User: The target is ribonuclease P protein component 2 from Archaeoglobales.

Target sequence: MKRLPPSLRHRKRYIAFRIIGLRTSDRTSDQSENIKKVAHKLMENLISLFGEVGLTNSSVWIEYMENEYGIIRCSNESLDKVMIAFSLISEIDGVKVLPITLGVSGTIKRCKMKYLKGGVESANATDGL

Starting nanobody, numbered sequentially along its chain: QVQLQESGGGLVQPGGSLRLSCAASGFTSSILSMGWFRQAPGKEREFVAASSLLVGLTNYADSVKGRFTISTDNAKNTVYLQMNSLNSGDTAVYYCAANTRGLGPSTSPDDYDYWGQGTQVTVSS

A model of the two together, with the target as the first chain:
């Protein structure tokens, strides 16, 4: 462990997700507001379960959201904690929701390709991986 | 269109105090956290302090704990850094940083989407 470079210990993971029941619209401001709401619920659960230090070291952020779908970024070390905290989100604005993890990968490109849209030219890669 | 504007830098004597401000404008998304980084000549940019605006959590580099205080004024979209007991090791360009997607007051520059131009702080002698 002492010989591992710091960057290796802070590798990022990308969690594709869907939140069934989430209110959505085409407006950018509504998507930004949903990012804030989901981030807040996730933050509350992380603090409640694992404490404030766990949050500050997790590198957790909502990479983006579109409608009910999105990607959470976190550190490799925090992945299990973040997935637990995400799964416990049961309501947003008093409305019941159902969070679903669709899959996890090491890059945004692979995450989108595998779990969100099928990964064609919008992901820049033409290799079948 | 999005801007972070630092102010309050300058020349100060050892043991003195300085207060930096960073005003955010042009944001269409809520800012979730803001922070301060610094860079001395020939060195990498290093973390100083950050605050989560959603829950008020703060995080400080060990080298500034007890001397520096980060605070925010959400009504003005402004973050402050109160720097006390300054010494020559604090001489650097100080950068304001913000994110609209990150949950915590991160120590990593990669966790911040937006950066100011920087303000020089010089502690003489």
């Amino acid at each position: 462990m002492k010989r591992l470079p710091p960057s290796l210990r802070h590798r990022k993971r990308y969690i594709a997700f869907r939140i069934i029941g989430l209110r959505t619209s085409d407006r950018t401001s509504d998507q930004s507001e949903n990012i804030k709401k989901v981030a807040h619920k996730l933050m509350e659960n992380l603090i409640s379960l694992f404490g404030e230090v766990g949050l500050t070291n997790s590198s957790v952020w909502i990479e983006y959201m579109e409608n009910e779908y999105g990607i959470i970024r976190c550190s490799n070390e925090s992945l299990d904690k973040v997935m637990i905290a995400f799964s416990l989100i049961s309501e947003i604005d008093g409305v019941k929701v159902l969070p679903i993890t669709l899959g996890v990968s090491g890059t945004i490109k692979r995450c989108k390709m595998k779990y969100l849209k099928g990964g064609v030219e919008s992901a820049n890669a033409t290799d079948g991986l | 269109q999005v801007q972070l504007q630092e102010s309050g830098g300058g020349l100060v004597q050892p043991g003195g105090s300085l207060r930096l401000s960073c005003a955010a404008s042009g944001f269409t998304s809520s800012i979730l956290s803001m922070g301060w980084f610094r860079q001395a000549p020939g060195k990498e940019r290093e973390f100083v302090a950050a605050s989560s605006l959603l829950v008020g959590l703060t995080n400080y580099a060990d080298s500034v704990k007890g001397r520096f205080t980060i605070s925010t004024d959400n009504a003005k979209n402004t973050v402050y850094l109160q720097m006390n007991s300054l010494n020559s090791g604090d001489t650097a360009v100080y950068y304001c940083a913000a994110n609209t997607r990150g949950l915590g007051p991160s120590t990593s520059p990669d966790d911040y989407d937006y950066w100011g131009q920087g303000t020089q702080v010089t502690v003489s002698s």

Advisor: Every structure and binding outcome discussed here is a computed prediction, not a measurement.

User: What's the binding verdict on Gly102Glu?

Advisor: Unfavorable: weaker predicted binding. This CDR3 glycine lightly touches target Val60 and Trp61, and with glutamate the nanobody cannot be placed reliably. There may be little room for a side chain here.

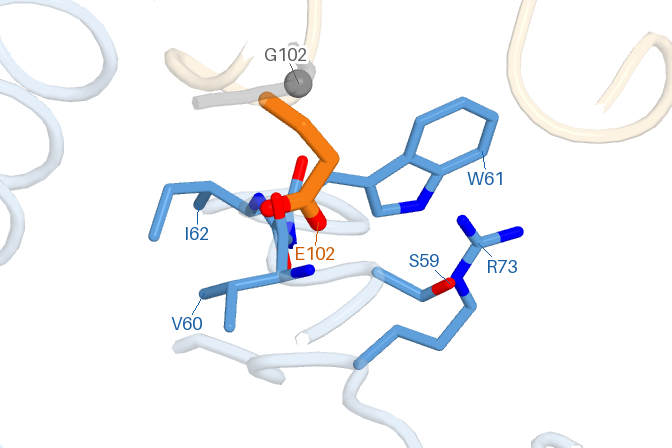
Gly102Glu near target Val60 and Trp61, with the old residue gray, the new one orange and target residues blue. In every panel, a dashed line is a polar contact in that particular model; the text counts only contacts that most of the models share.

User: Would you keep or drop the variant with Leu54Asp, Gly104Arg and Asp111Tyr?

Advisor: Drop it; predicted binding suffers. Originally, CDR2 Leu54 rests against target Lys36, His40 and Met43. In CDR3, Gly104 grazes target Leu55, while Asp111 hydrogen-bonds to target Ser59 and forms a salt bridge with Arg73. The variant has no dependable pose, and no single mutation can be blamed.

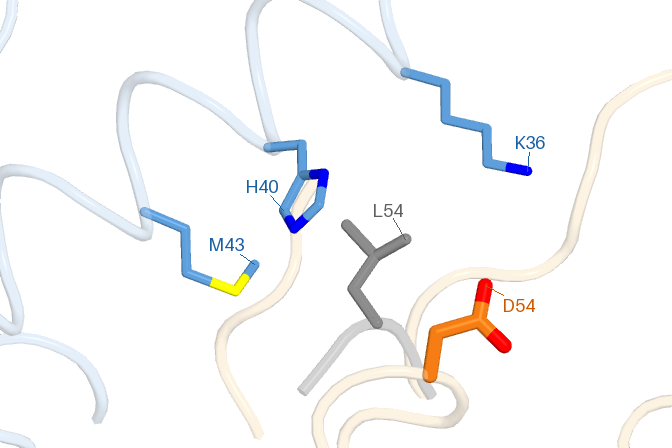
Leu54Asp beside target Lys36, His40 and Met43.

User: Is the Thr107Ser variant a stronger binder than the working design?

Advisor: No, it is predicted to be about equivalent and is not kept. The CDR3 threonine has no steady contact, while serine brushes target Thr56. Binder Arg101 loses its packing against target Ile62 and Glu63 and its hydrogen bond to the latter's backbone.

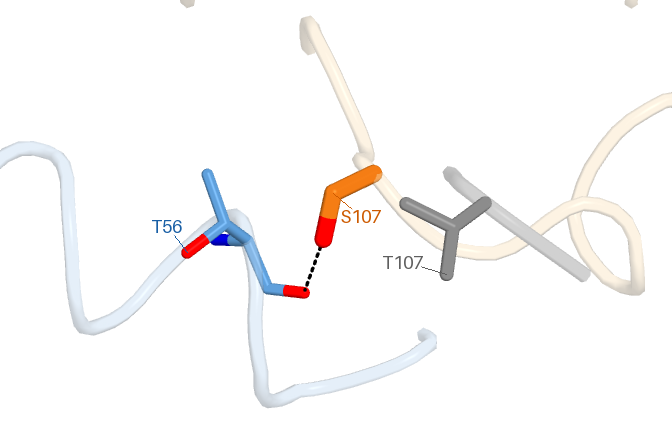
Thr107Ser near target Thr56.

User: What's the verdict on Leu103Val?

Advisor: Favorable: stronger predicted binding, so this becomes the working design. At this CDR3 position, both residues nestle against target Ala39, Leu42, Met43, Leu55 and Val60, with a backbone-to-backbone hydrogen bond to Val60. The unchanged contacts don't explain the gain, though the smaller valine may fit this hydrophobic patch more comfortably.

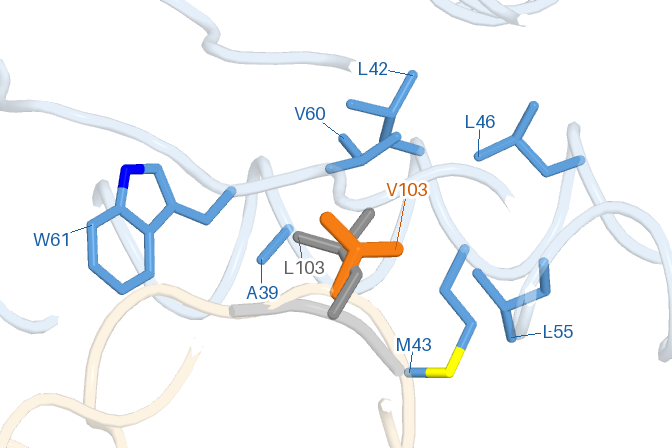
Leu103Val among target Ala39, Leu42, Met43, Leu55 and Val60.

User: Would you keep Ser29Gly or drop it?

Advisor: Either way; predicted binding hardly shifts, so serine stays. Both residues only skim target Ser32, suggesting that this CDR1 side chain contributes little.

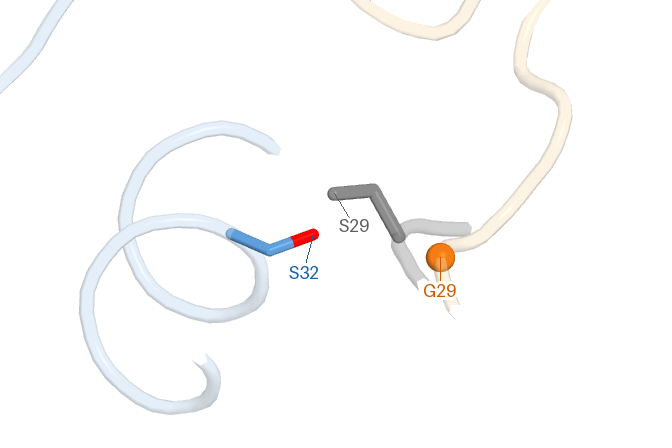
Ser29Gly near target Ser32.

User: Does Asn59Glu bind more strongly than the working design?

Advisor: No, it is predicted to be far weaker. The CDR2 asparagine just reaches target Thr56, and the glutamate variant has no reliable placement. The added charge may be unwelcome, but so light a contact doesn't explain so large a loss.

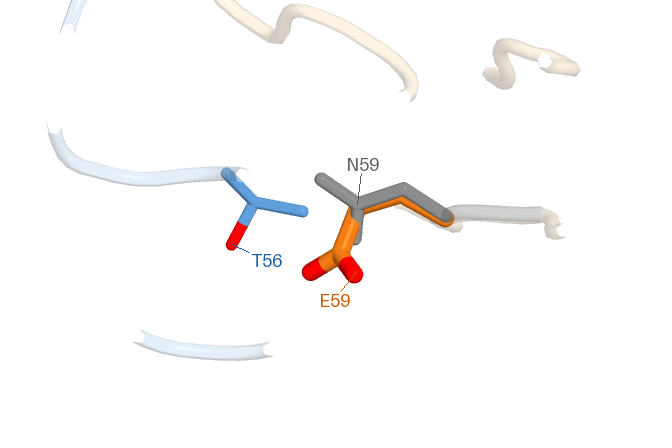
Asn59Glu near target Thr56.

User: What's the verdict on Asp111Ser with Asp113Tyr?

Advisor: Unfavorable: much weaker predicted binding. In the working design, Asp111 bonds with target Ser59 and Arg73, and Asp113 lies against target Trp61. Replacing both leaves no convincing pose. Removing two negative charges from this part of CDR3 may matter, but their effects can't be separated.

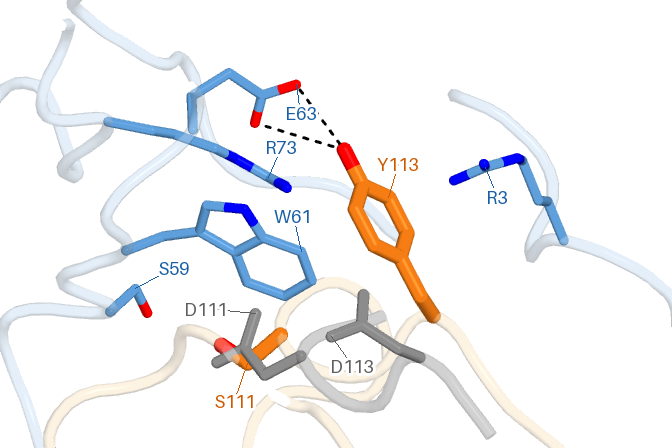
Asp111Ser and Asp113Tyr with target Ser59, Trp61 and Arg73.

User: Would you keep Val103Ile?

Advisor: Drop it; modelled binding suffers. Isoleucine retains valine's hydrophobic partners and its backbone bond to target Val60. Since isoleucine and leucine are each a carbon larger and both fare worse, size seems to matter more than branching.

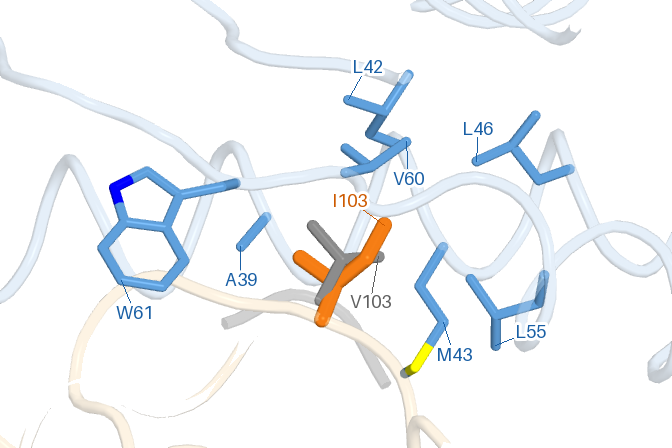
Val103Ile among target Ala39, Leu42, Met43, Leu55 and Val60.

User: Is Gly102Ile stronger than the working design?

Advisor: No, its computed binding is far weaker. Glycine's light touch on target Val60 and Trp61 gives way to an uncertain pose. A charged and a hydrophobic replacement both hurt, suggesting that the loop needs glycine's small size or backbone freedom.

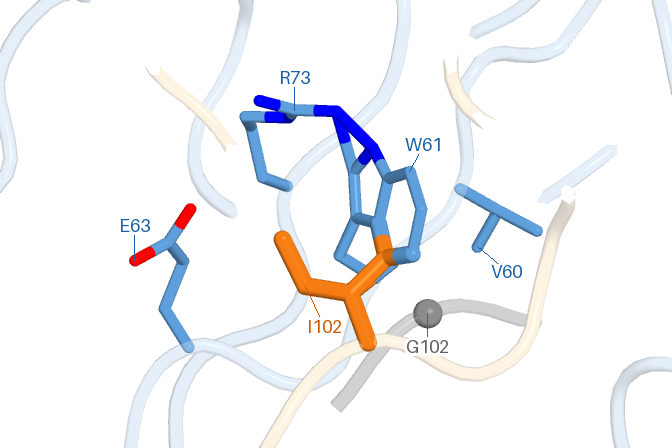
Gly102Ile near target Val60 and Trp61.

User: What's the binding verdict on Leu54Pro?

Advisor: Unfavorable: much weaker predicted binding. Proline still meets target His40 and Met43 but loses leucine's contact with Lys36. Its ring restricts the backbone, so it may also strain CDR2.

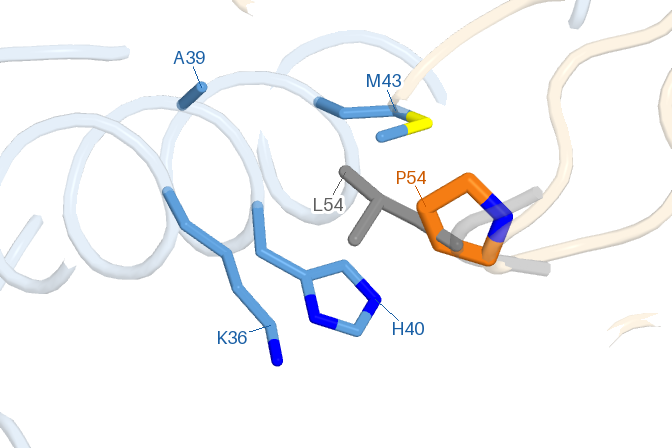
Leu54Pro beside target Lys36, His40 and Met43.

User: Would you keep or drop Leu53Trp, Asn99Asp and Arg101Gly together?

Advisor: Drop them; predicted binding suffers badly, and no clear pose emerges. Binder Leu53 and Asn99 have no steady contacts beforehand. Arg101, however, lies along the target strand at Trp61 and Ile62, hydrogen-bonds to the backbones of Ile62 and Glu63, and forms a salt bridge with Glu63. Its loss is a plausible cause, though this variant doesn't isolate it.

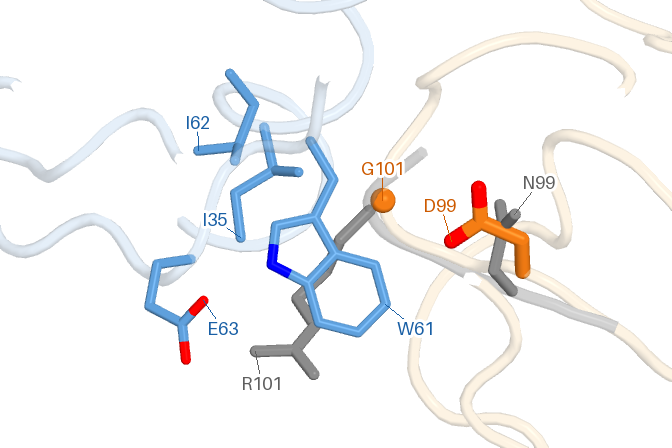
Arg101Gly and Asn99Asp with target Ile35, Trp61, Ile62 and Glu63.

User: Is the variant with Leu57Phe, Arg101Lys and Gly102Ile a stronger binder?

Advisor: No, far weaker in the prediction. It alters CDR2 Leu57, which leans on target Glu52, along with the CDR3 pair beside target Trp61, and it can't be positioned with confidence. Gly102Ile is very damaging alone, so this says little about the other mutations.

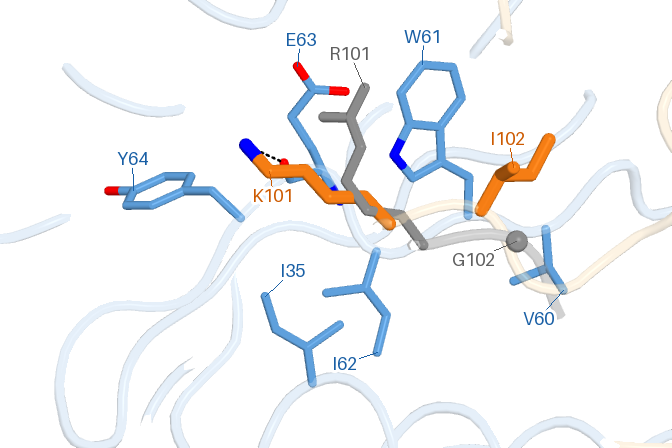
Arg101Lys and Gly102Ile with target Val60, Trp61, Ile62 and Glu63.

User: What's the verdict on Asp110Tyr?

Advisor: Indifferent: no real change in predicted binding, so aspartate stays. Faint contacts with target Trp61 and Arg73 give way to a hydrogen bond from this CDR3 residue's backbone to Arg73, which doesn't use the tyrosine ring.

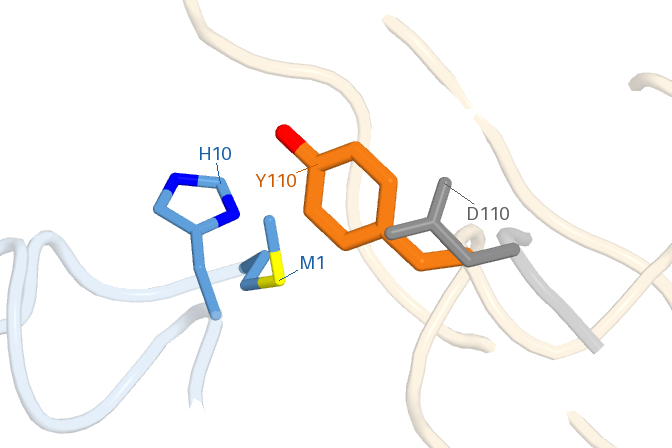
Asp110Tyr with target Met1 and His10.

User: Would you keep the variant with Val55Gln, Ser106Gln and Asp111Asn?

Advisor: Keep it; predicted binding improves, and all three join the working design. In CDR2, Gln55 preserves valine's packing against target Met43 and adds packing and a hydrogen bond with His40. In CDR3, Gln106 bonds to the backbone of target Val60, whereas serine only grazes Thr56. Binder Asn111 trades the salt bridge to target Arg73 for a hydrogen bond, and contacts Trp61 instead of Ser59.

Binder Asn59 and Val103 also gain packing against target Thr56 and Ile62, respectively. Amides both donate and accept hydrogen bonds, which may suit these polar partners, but the credit belongs to the combination.

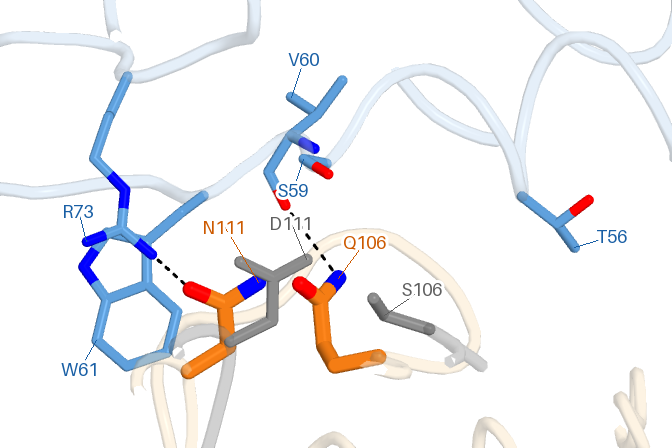
Asp111Asn and Ser106Gln with target Thr56, Ser59, Val60, Trp61 and Arg73.

User: Is Thr107Ser with Asp110Trp stronger than the working design?

Advisor: Yes, it is predicted to be stronger, and both are carried forward. Ser107 brushes target Thr56, where threonine has no steady contact. Trp110 bonds through its backbone to target Arg73, replacing aspartate's faint contacts with Lys12 and Arg73. Binder Gln106 gains hydrogen bonds to target Ser58 and the Leu55 backbone, plus packing against Thr56, while binder Leu54 loses its packing against target Ala39, His40 and Met43.

Thr107Ser alone is neutral in the starting design, so the gain may come from tryptophan, the pairing or the altered loop around them.

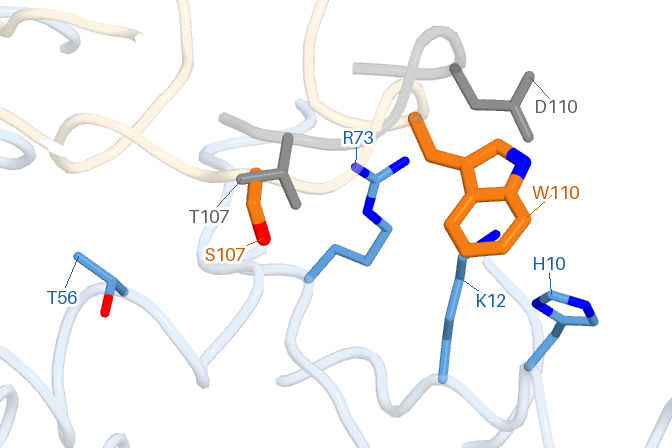
Asp110Trp and Thr107Ser with target His10, Lys12, Thr56 and Arg73.

User: What's the verdict on Gly104Phe with Gln106Met?

Advisor: Unfavorable: much weaker predicted binding, with no trustworthy pose. Gly104 skims target Met43 and Leu55, where a ring may not fit. Methionine also cannot reproduce glutamine's side-chain hydrogen bonds to target Ser58 and the backbones of Leu55 and Ser59. Either mutation could be responsible.

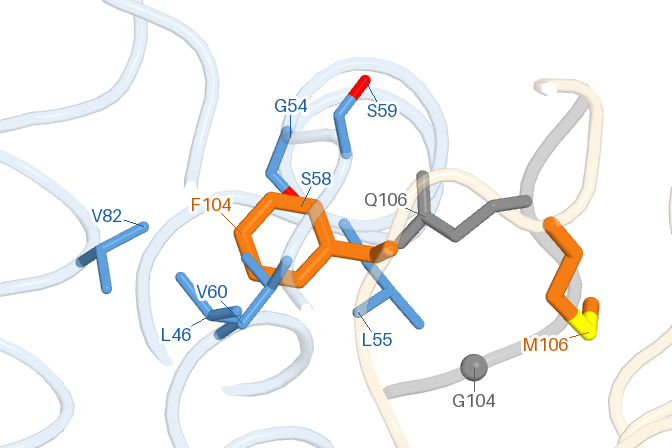
Gln106Met and Gly104Phe with target Leu55, Ser58 and Ser59.

User: Would you keep or drop Leu54Ile, Gln55Lys and Gly104Asp together?

Advisor: Drop them; expected binding falls sharply, and the pose becomes uncertain. In the working design, Leu54 contacts target Lys36, Gln55 bonds to target His40, and Gly104 lies by target Met43 and Leu55. New charges beside this hydrophobic patch may be costly, but the cause isn't isolated.

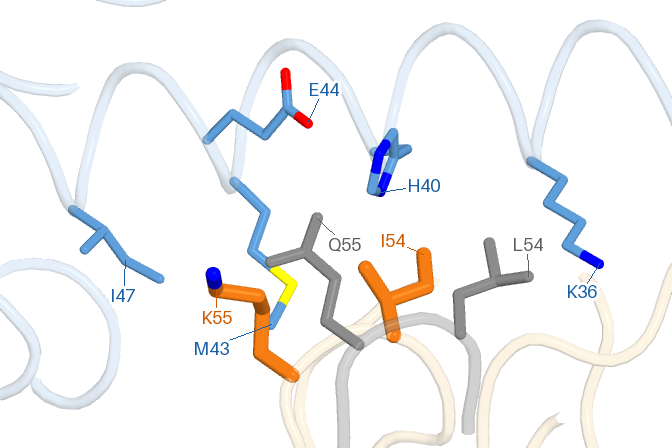
Gln55Lys and Leu54Ile beside target Lys36, His40 and Met43.

User: Is the Ser52Pro variant a stronger binder?

Advisor: No, it is predicted to be far weaker. Serine makes only glancing contact with target Met43, yet proline leaves no reliable placement. Distortion of the CDR2 backbone seems a likelier cause than losing that contact.

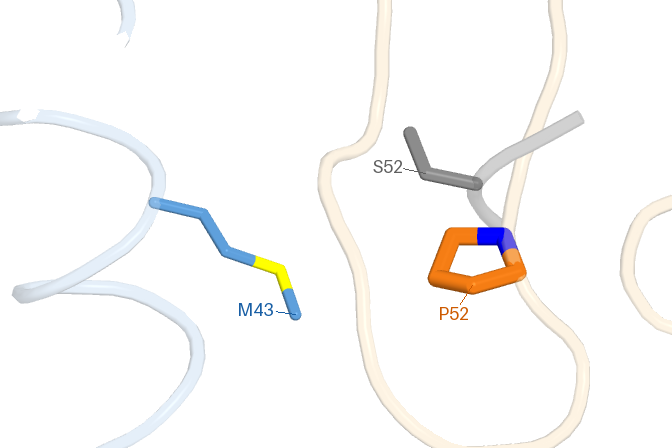
Ser52Pro near target Met43.

User: Which design is best overall, and what does this target want from a binder?

Advisor: The best carries Val55Gln, Leu103Val, Ser106Gln, Thr107Ser, Asp110Trp and Asp111Asn. It is predicted to bind far better than the starting nanobody, with moderate confidence in its interface.

Final sequence: QVQLQESGGGLVQPGGSLRLSCAASGFTSSILSMGWFRQAPGKEREFVAASSLLQGLTNYADSVKGRFTISTDNAKNTVYLQMNSLNSGDTAVYYCAANTRGVGPQSSPWNYDYWGQGTQVTVSS

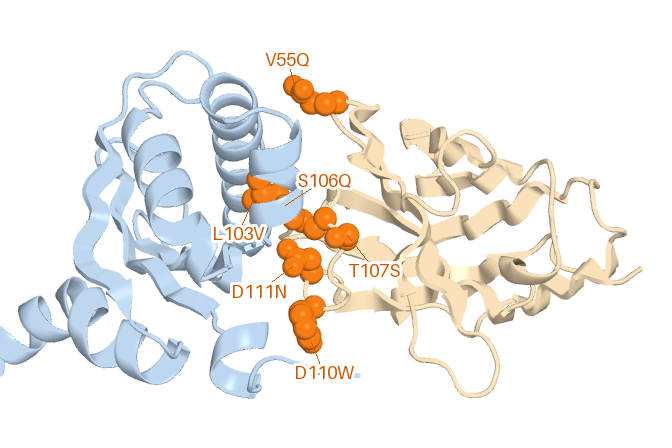
The final complex, with the target pale blue, the binder pale orange and side chains that differ from the start as orange spheres.

The predictions favor an interface led by CDR3. Valine suits position 103 better than leucine or isoleucine, sitting against target Ala39, Leu42, Met43 and Val60. Binder Arg101 pairs with the backbone of target Ile62 and the charge of Glu63, while binder Asn99 and Asp113 rest against target Trp61.

Around that core, they favor a set of hydrogen-bonding amides: Gln55 at target His40, Gln106 at target Ser58 and the nearby backbone, and Asn111 at target Arg73 and the Ser59 and Val60 backbones. Binder Ser107 and Trp110 help as a pair, and binder Leu32 and Leu54 supply packing against target Lys36, as Leu57 does against target Glu52.

They disfavor replacing the binder's Gly102, placing proline at 52 or 54, and placing glutamate at 59. Keeping Arg101, Gly104 and Asp113 also looks prudent, though that evidence comes only from combined mutations.